User: A tryptophan stands out on a strand of my target, a phage head closure protein or possibly one domain of it, and I have a 77-residue minibinder designed for that site.

The target sequence is MKIKPIGLFNRRLEAQNLTRTRNDSGGFDETWDTIYTTWAYVGPVRSWRQLQQLQNVQTNSYEVQIRYSPSHEVNKDIRFLYEGKVLILNSREEVTEGRKRFIVMTLIEQV

The starting binder is GEDEIILYFDRLLQEAEKATRKGQLRLVDEAARRFGVSKKDAERLKRRIRRAKKLGEVMAALMNLLDIALEVYEANQ

A model of the two together, with the target as the first chain:
């Protein structure tokens, strides 16, 4: 996995987690709460092999890279807001390059 | 350790988002002093910040400062 030059980590992402709160009817109300914002590389998914692996892919898919941080959790309940778009986590991988740690993700635009 | 340096820079980036350009340059100097980053590297990064037209360019320079800080830390272990 190739990490992009850090100068290209110049796009703003807002990370949100799903929060469920019990309601008066015995079910749950769901909200998306911002847990952090971060700077990232954001680019289109470029490989035909990657596109074939994204069997449920909507029209727009993104390769997204962020620098690792203990305070920037990427869990199963995460989504990202990017330039007015809602991006859903399809996959994530921690990648180490030298001593630098990154999280590489494929995000899919939710329409 | 490395996590402490990374967390310092998470806060530094947040502060830089709200800072004036002059404040951003001060944050570089403060971090460079704290983590032993050379004057040469700090001045190079400050020149990039002075010329930055978008906030993302400032953030990229600060991420490079983090890279250097981690390299200095590793070299001193």

Expert: That tryptophan is W39. Every structure and effect on binding here is a computed, presumably reasonable guess, and none is measured. The binder's helix 1 lies along the target's Y68 to S71 loop and reaches R12, while helix 4 covers target W39 and meets the basic R67, R99 and K100.

User: Does the L66M mutation make this a weaker binder?

Expert: Not weaker, just about equivalent in the prediction. Leucine and methionine both rest against target R67, so one flexible nonpolar side chain seems able to stand in for the other. The starting design remains the running best.

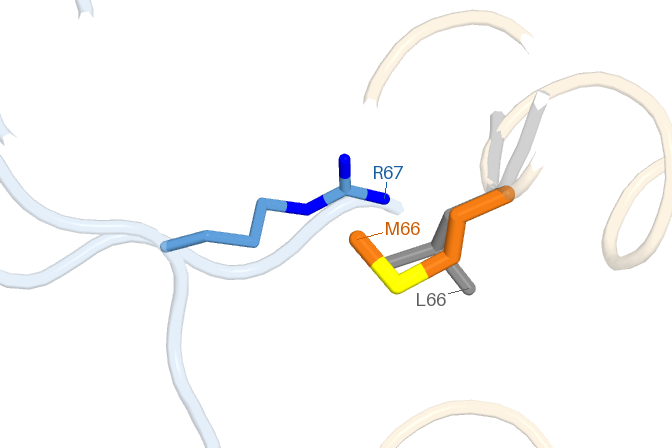
L66M is shown beside target R67, with the old side chain gray, the new one orange and the target's residues blue. Dashes in these pictures mark polar contacts in a single prediction; only those that persist from model to model count as bonds in the text.

User: If a variant with E17D and L55K were made, would it lose grip on the target?

Expert: No, its predicted grip stays about the same, and neither mutation is kept. The shorter D17 preserves the salt bridge to target R12. K55 lies against target W39 as leucine does, probably using the hydrocarbon part of its side chain.

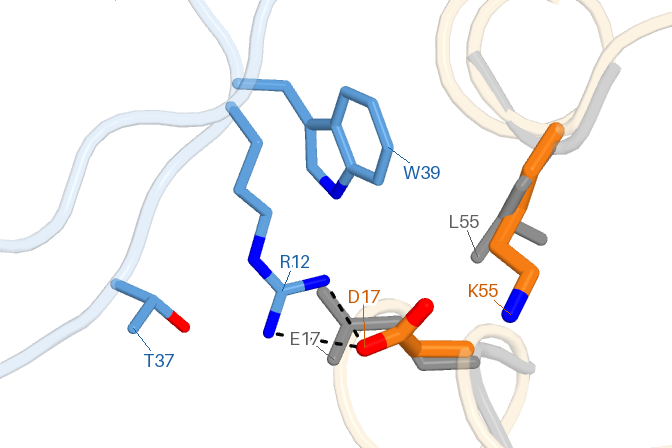
E17D and L55K are shown with target R12, T37 and W39.

User: What outcome would you anticipate from D10M with L66W?

Expert: A decline in predicted binding. In the running best, D10 hydrogen-bonds to target S69 and S71, and L66 meets target R67. The variant cannot be placed reliably on the target. Methionine cannot replace those hydrogen bonds and tryptophan adds bulk, so either mutation could be responsible.

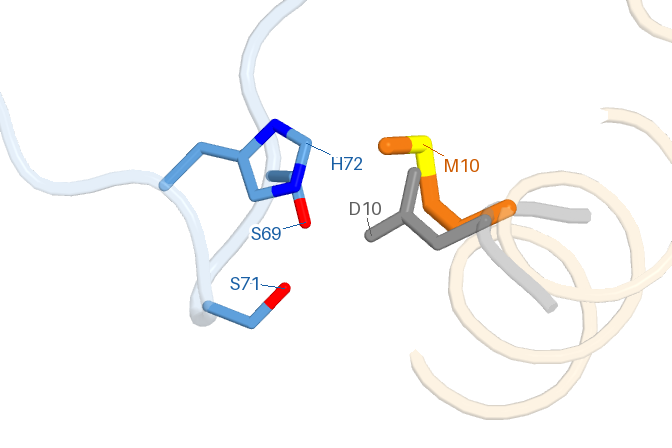
D10M is shown with target S69, S71 and H72.

User: What verdict would you give I68A?

Expert: Favourable; predicted binding goes up, and this variant becomes the running best. Neither isoleucine nor alanine here makes lasting contact with the target, and binder E2 loses its salt bridge to target R99, so the contacts do not explain the gain.

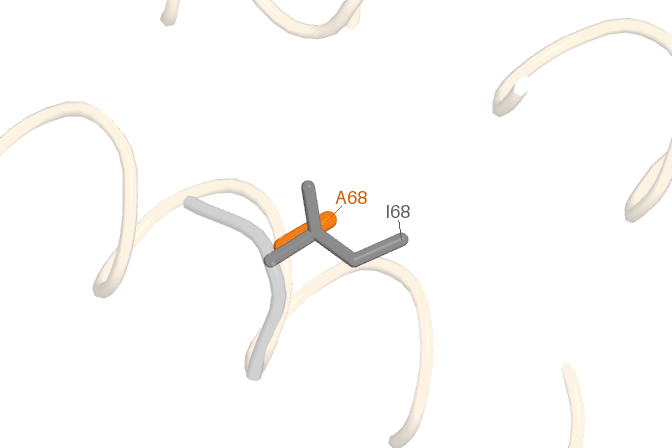
I68A is shown with no target residue near enough to draw.

User: Is L66A neutral as far as binding goes?

Expert: No, it is predicted to be highly detrimental. Leucine lies against target R67, whereas alanine hardly reaches it. Binder M63 picks up a contact with that arginine, but apparently cannot make up for the missing carbons.

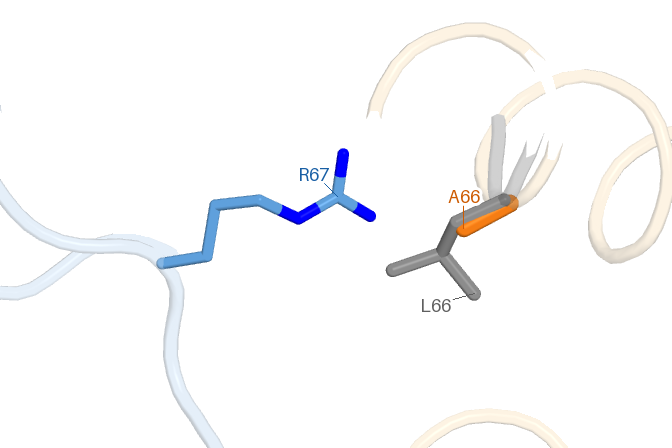
L66A is shown beside target R67.

User: Does D67W with L70E reduce how well the binder holds on?

Expert: Yes, the modelled hold is reduced. Binder D67 forms salt bridges with target R67 and K100, while tryptophan only leans on K100. E70 gains a salt bridge to target R67, which L70 merely grazes, but binder L66 loses its packing there. The new charge pair seems not to repay these losses, though the two mutations cannot be judged separately.

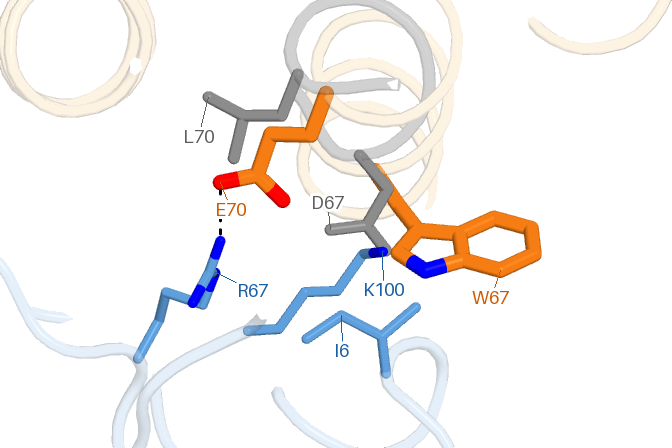
D67W and L70E are shown with target I6, R67 and K100.

User: Would M59I make the binder weaker?

Expert: Yes, a weaker binder is predicted. Both side chains touch target W39, so no lost contact accounts for it. Unbranched methionine may mould to the flat ring better than the stiffer isoleucine.

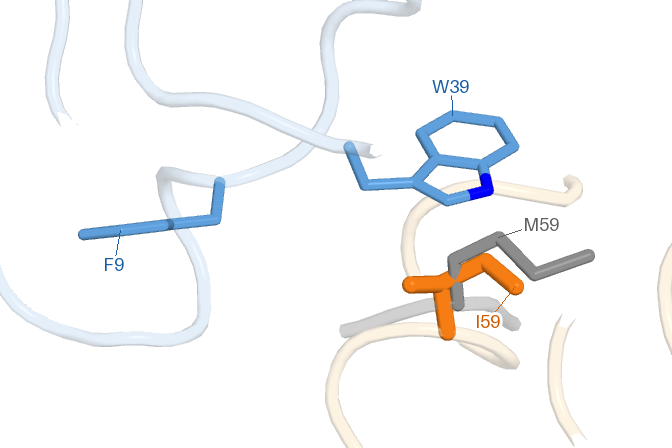
M59I is shown with target F9 and W39.

User: Would a D3E variant lose grip?

Expert: Yes, its grip is expected to loosen. Aspartate and glutamate carry the same charge and both sit against target P70, so the contacts leave the cost of the extra carbon unexplained.

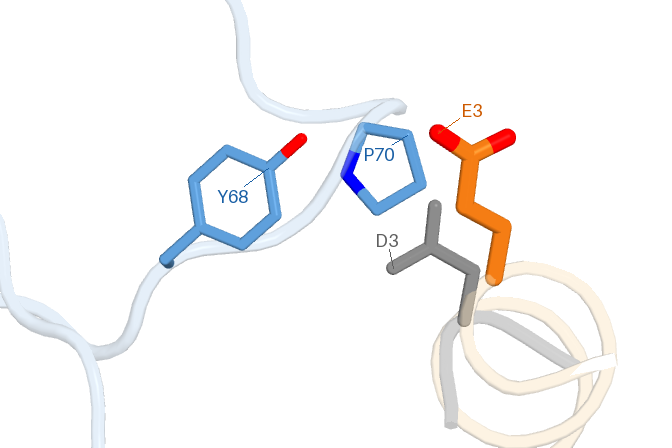
D3E is shown with target Y68 and P70.

User: What would you anticipate for E17Y?

Expert: A decline in computed binding. In the running best, E17 forms a salt bridge with target R12 and both touches and hydrogen-bonds to W39. Tyrosine rests on both residues without those polar links, while binder Q14 gains hydrogen bonds to target T37. Losing the negative charge beside the arginine probably outweighs that gain.

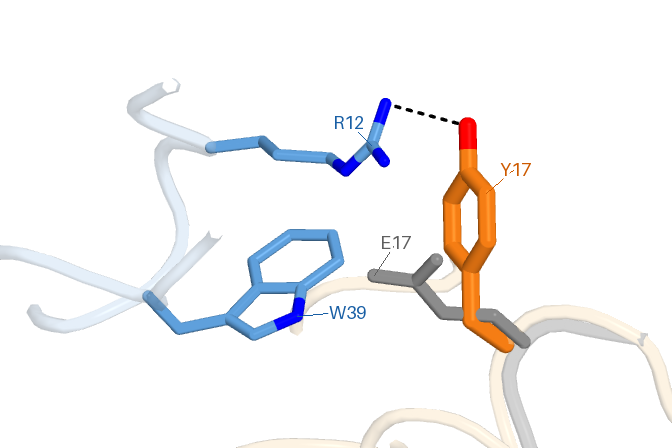
E17Y is shown with target R12 and W39.

User: What is your verdict on G56S?

Expert: Favourable; modelled binding rises. Glycine scarcely meets target N10 and W39, while serine settles against both, plausibly filling a gap. Binder A60 loses its contact with target G7, yet G56S joins I68A in the running best.

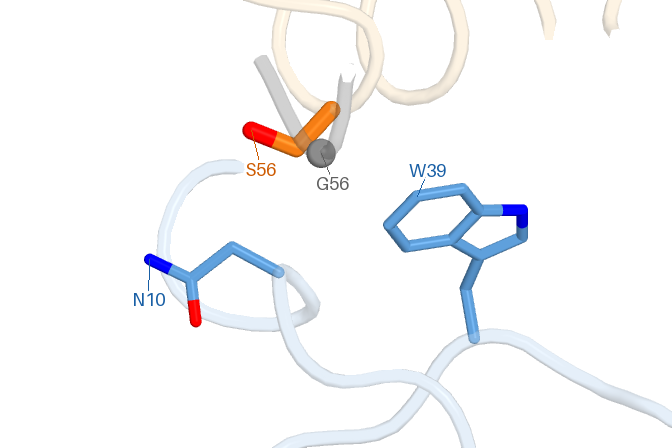
G56S is shown with target N10 and W39.

User: Is changing the binder by I6V and L7S together neutral?

Expert: No, it is very detrimental in the prediction. Binder I6 spans target Y68, S69 and P70, but valine misses Y68. L7 covers target P70 and S71, while serine only brushes P70. Shrinking both likely strips nonpolar cover from this loop, though each mutation's share is unknown.

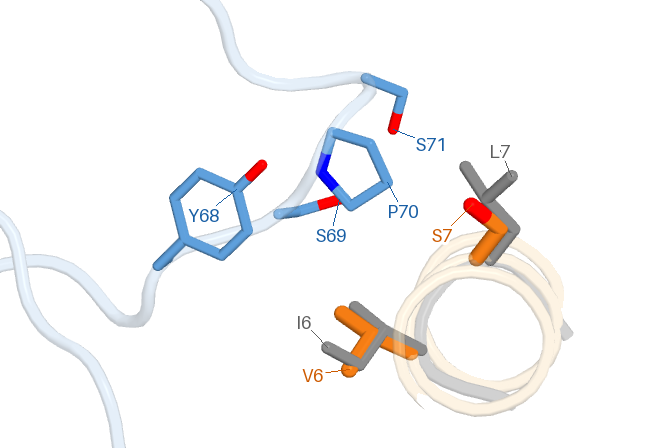
I6V and L7S are shown with target Y68, S69, P70 and S71.

User: Does S56Y reduce the hold on the target?

Expert: No, the predicted hold is essentially unaffected. Tyrosine meets target N10 and W39 just as serine does, suggesting there is room for a ring but little to gain from it. The running best keeps S56.

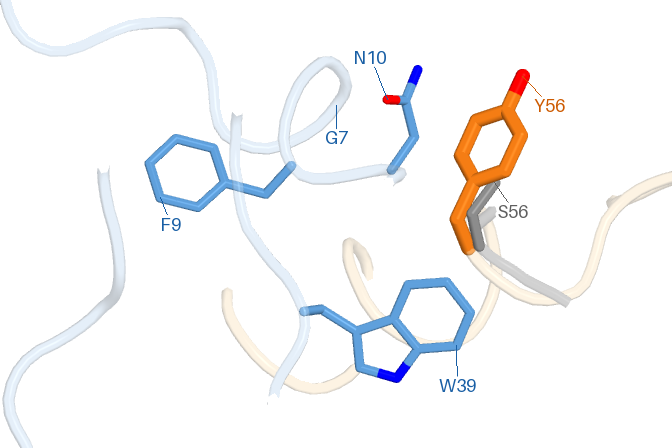
S56Y is shown with target G7, F9, N10 and W39.

User: Do L55N and S56V together make a weaker binder?

Expert: Yes, a far weaker one, as modelled. Binder L55 and S56 both touch target W39. In the variant, N55 has no stable contact and V56 keeps only target N10. Withdrawing two neighbours from the tryptophan is the likely cause, with neither mutation isolated.

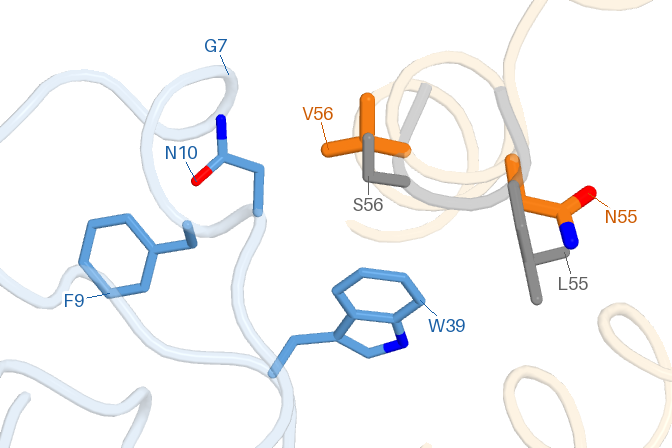
S56V and L55N are shown with target G7, F9, N10 and W39.

User: Would a variant with L13K and E17D lose grip?

Expert: No, its predicted grip tightens, and both mutations enter the running best. Binder position 13 has no persistent target contact before or after. D17 keeps the salt bridge to target R12 but gives up glutamate's hydrogen bond and packing with W39. These contacts do not explain the improvement, and neither mutation can take the credit alone.

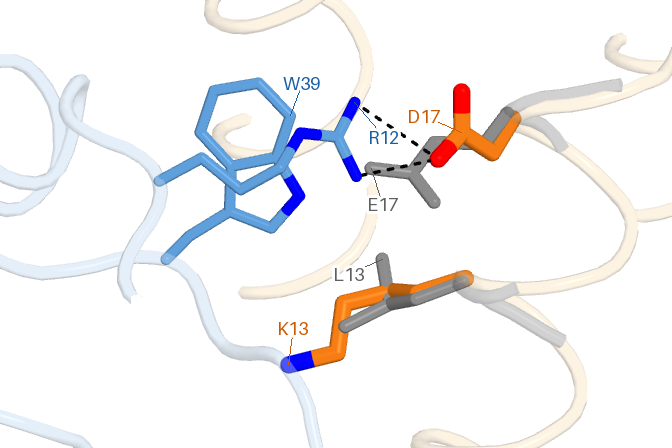
E17D and L13K are shown with target R12 and W39.

User: What outcome would you expect from L66Y?

Expert: A decline in predicted binding. L66 only skims target R67 in the current running best, and tyrosine makes fuller contact with it. More contact does not help here, perhaps because a rigid ring with a polar tip fits the space poorly.

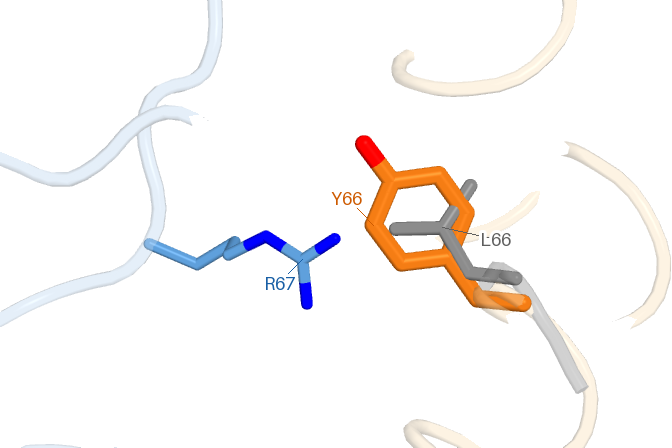
L66Y is shown beside target R67.

User: How would you judge L66V?

Expert: Very unfavourable; computed binding drops sharply. Valine loses even leucine's light touch on target R67, and the binder shifts position. Binder M63 gains contact with target W39, while E74 loses its salt bridge to target R99. As with alanine, the side chain may be too short to seat the helix.

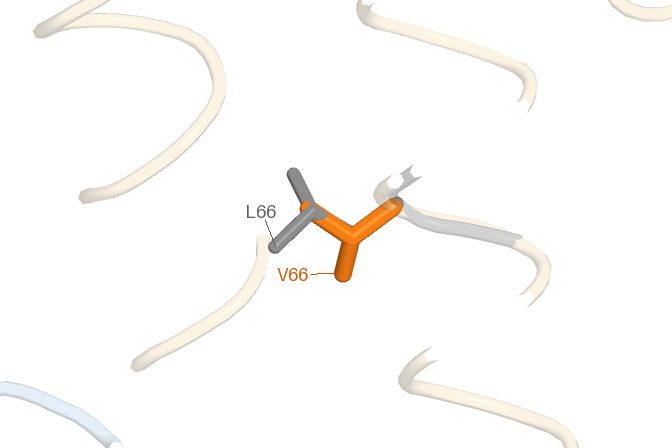
L66V is shown with the old binder laid onto the new pose and no target residue near enough to draw.

User: Is L7M a neutral mutation?

Expert: Yes, about neutral in the prediction, so L7 stays. Leucine touches target P70 and S71, and methionine only P70, which suggests that covering the proline ring is this position's main job.

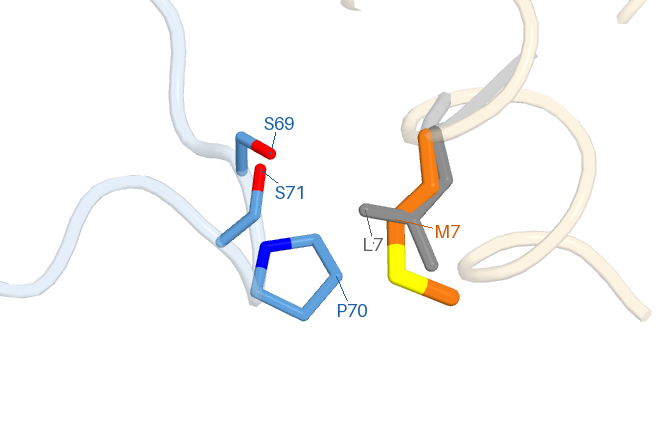
L7M is shown with target S69, P70 and S71.

User: Does E2D lessen the binder's hold?

Expert: No, the expected hold is much the same, and E2 is retained. It only grazes target R99 and R101 in the running best, so little seems to be lost when the shorter aspartate makes no regular contact.

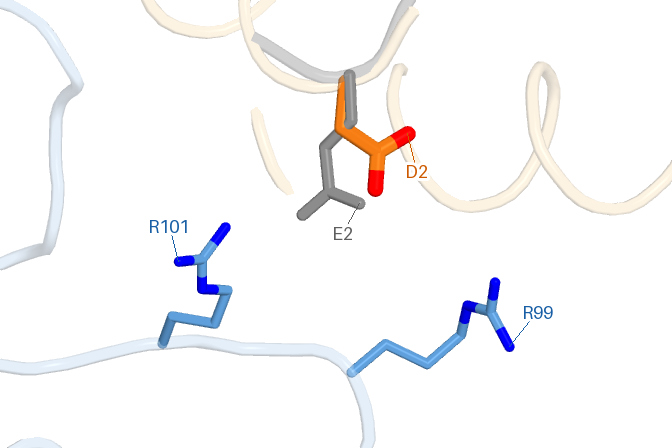
E2D is shown with target R99 and R101.

User: Does D10Y make this a weaker binder?

Expert: Yes, it is predicted to be much weaker. D10 hydrogen-bonds to target S69 and S71, whereas the tyrosine variant has no dependable placement on the target. Together with the variant containing D10M, this suggests that a compact hydrogen-bond acceptor helps anchor helix 1.

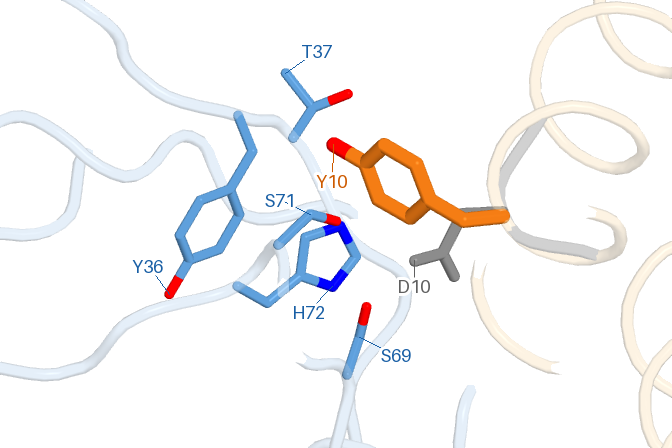
D10Y is shown laid onto the earlier design's pose, with target Y36, T37, S69, S71 and H72.

User: Which design is best overall?

Expert: The one carrying L13K, E17D, G56S and I68A. It is predicted to bind far better than the starting design, and its interface is modelled with confidence.

Its sequence is GEDEIILYFDRLKQEADKATRKGQLRLVDEAARRFGVSKKDAERLKRRIRRAKKLSEVMAALMNLLDAALEVYEANQ

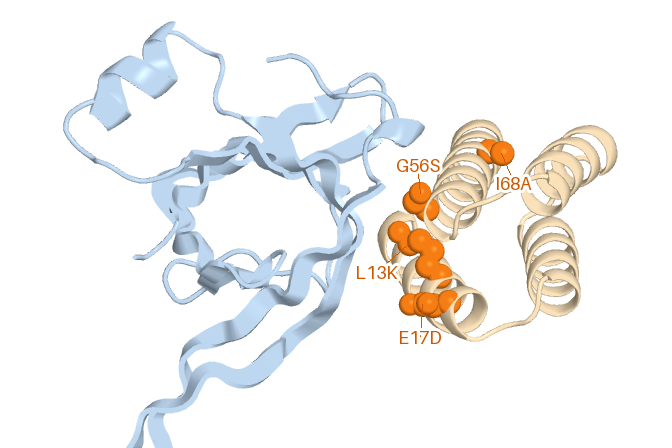
The final complex is shown with the target pale blue, the binder pale orange and the side chains that differ from the start as orange spheres.

User: What does this target want from a binder?

Expert: Along helix 1, the predictions favour aspartate at binder position 10 to hydrogen-bond with target S69 and S71. Beside it they favour sizeable nonpolar side chains over target P70: isoleucine at 6, and leucine or methionine at 7. Aspartate fares better than glutamate at 3.

Around target W39, they favour methionine at binder position 59 and side chains at 55 and 56 that reach the ring, such as leucine and serine. The target's basic residues are met by acids: binder D17 or E17 for R12, D67 for R67 and K100, and E74 for R99, although E74 itself is never varied. Binder position 66, beside target R67, does best with leucine or methionine. Away from the interface, alanine is preferred to isoleucine at binder position 68, for reasons the contacts do not reveal.

The predictions argue against alanine, valine or tyrosine at binder position 66, tyrosine at 10 or 17, and isoleucine at 59. They also disfavour shrinking 6 and 7 together, pulling both 55 and 56 off target W39, and trading the paired salt bridges of binder D67 for a single one from position 70.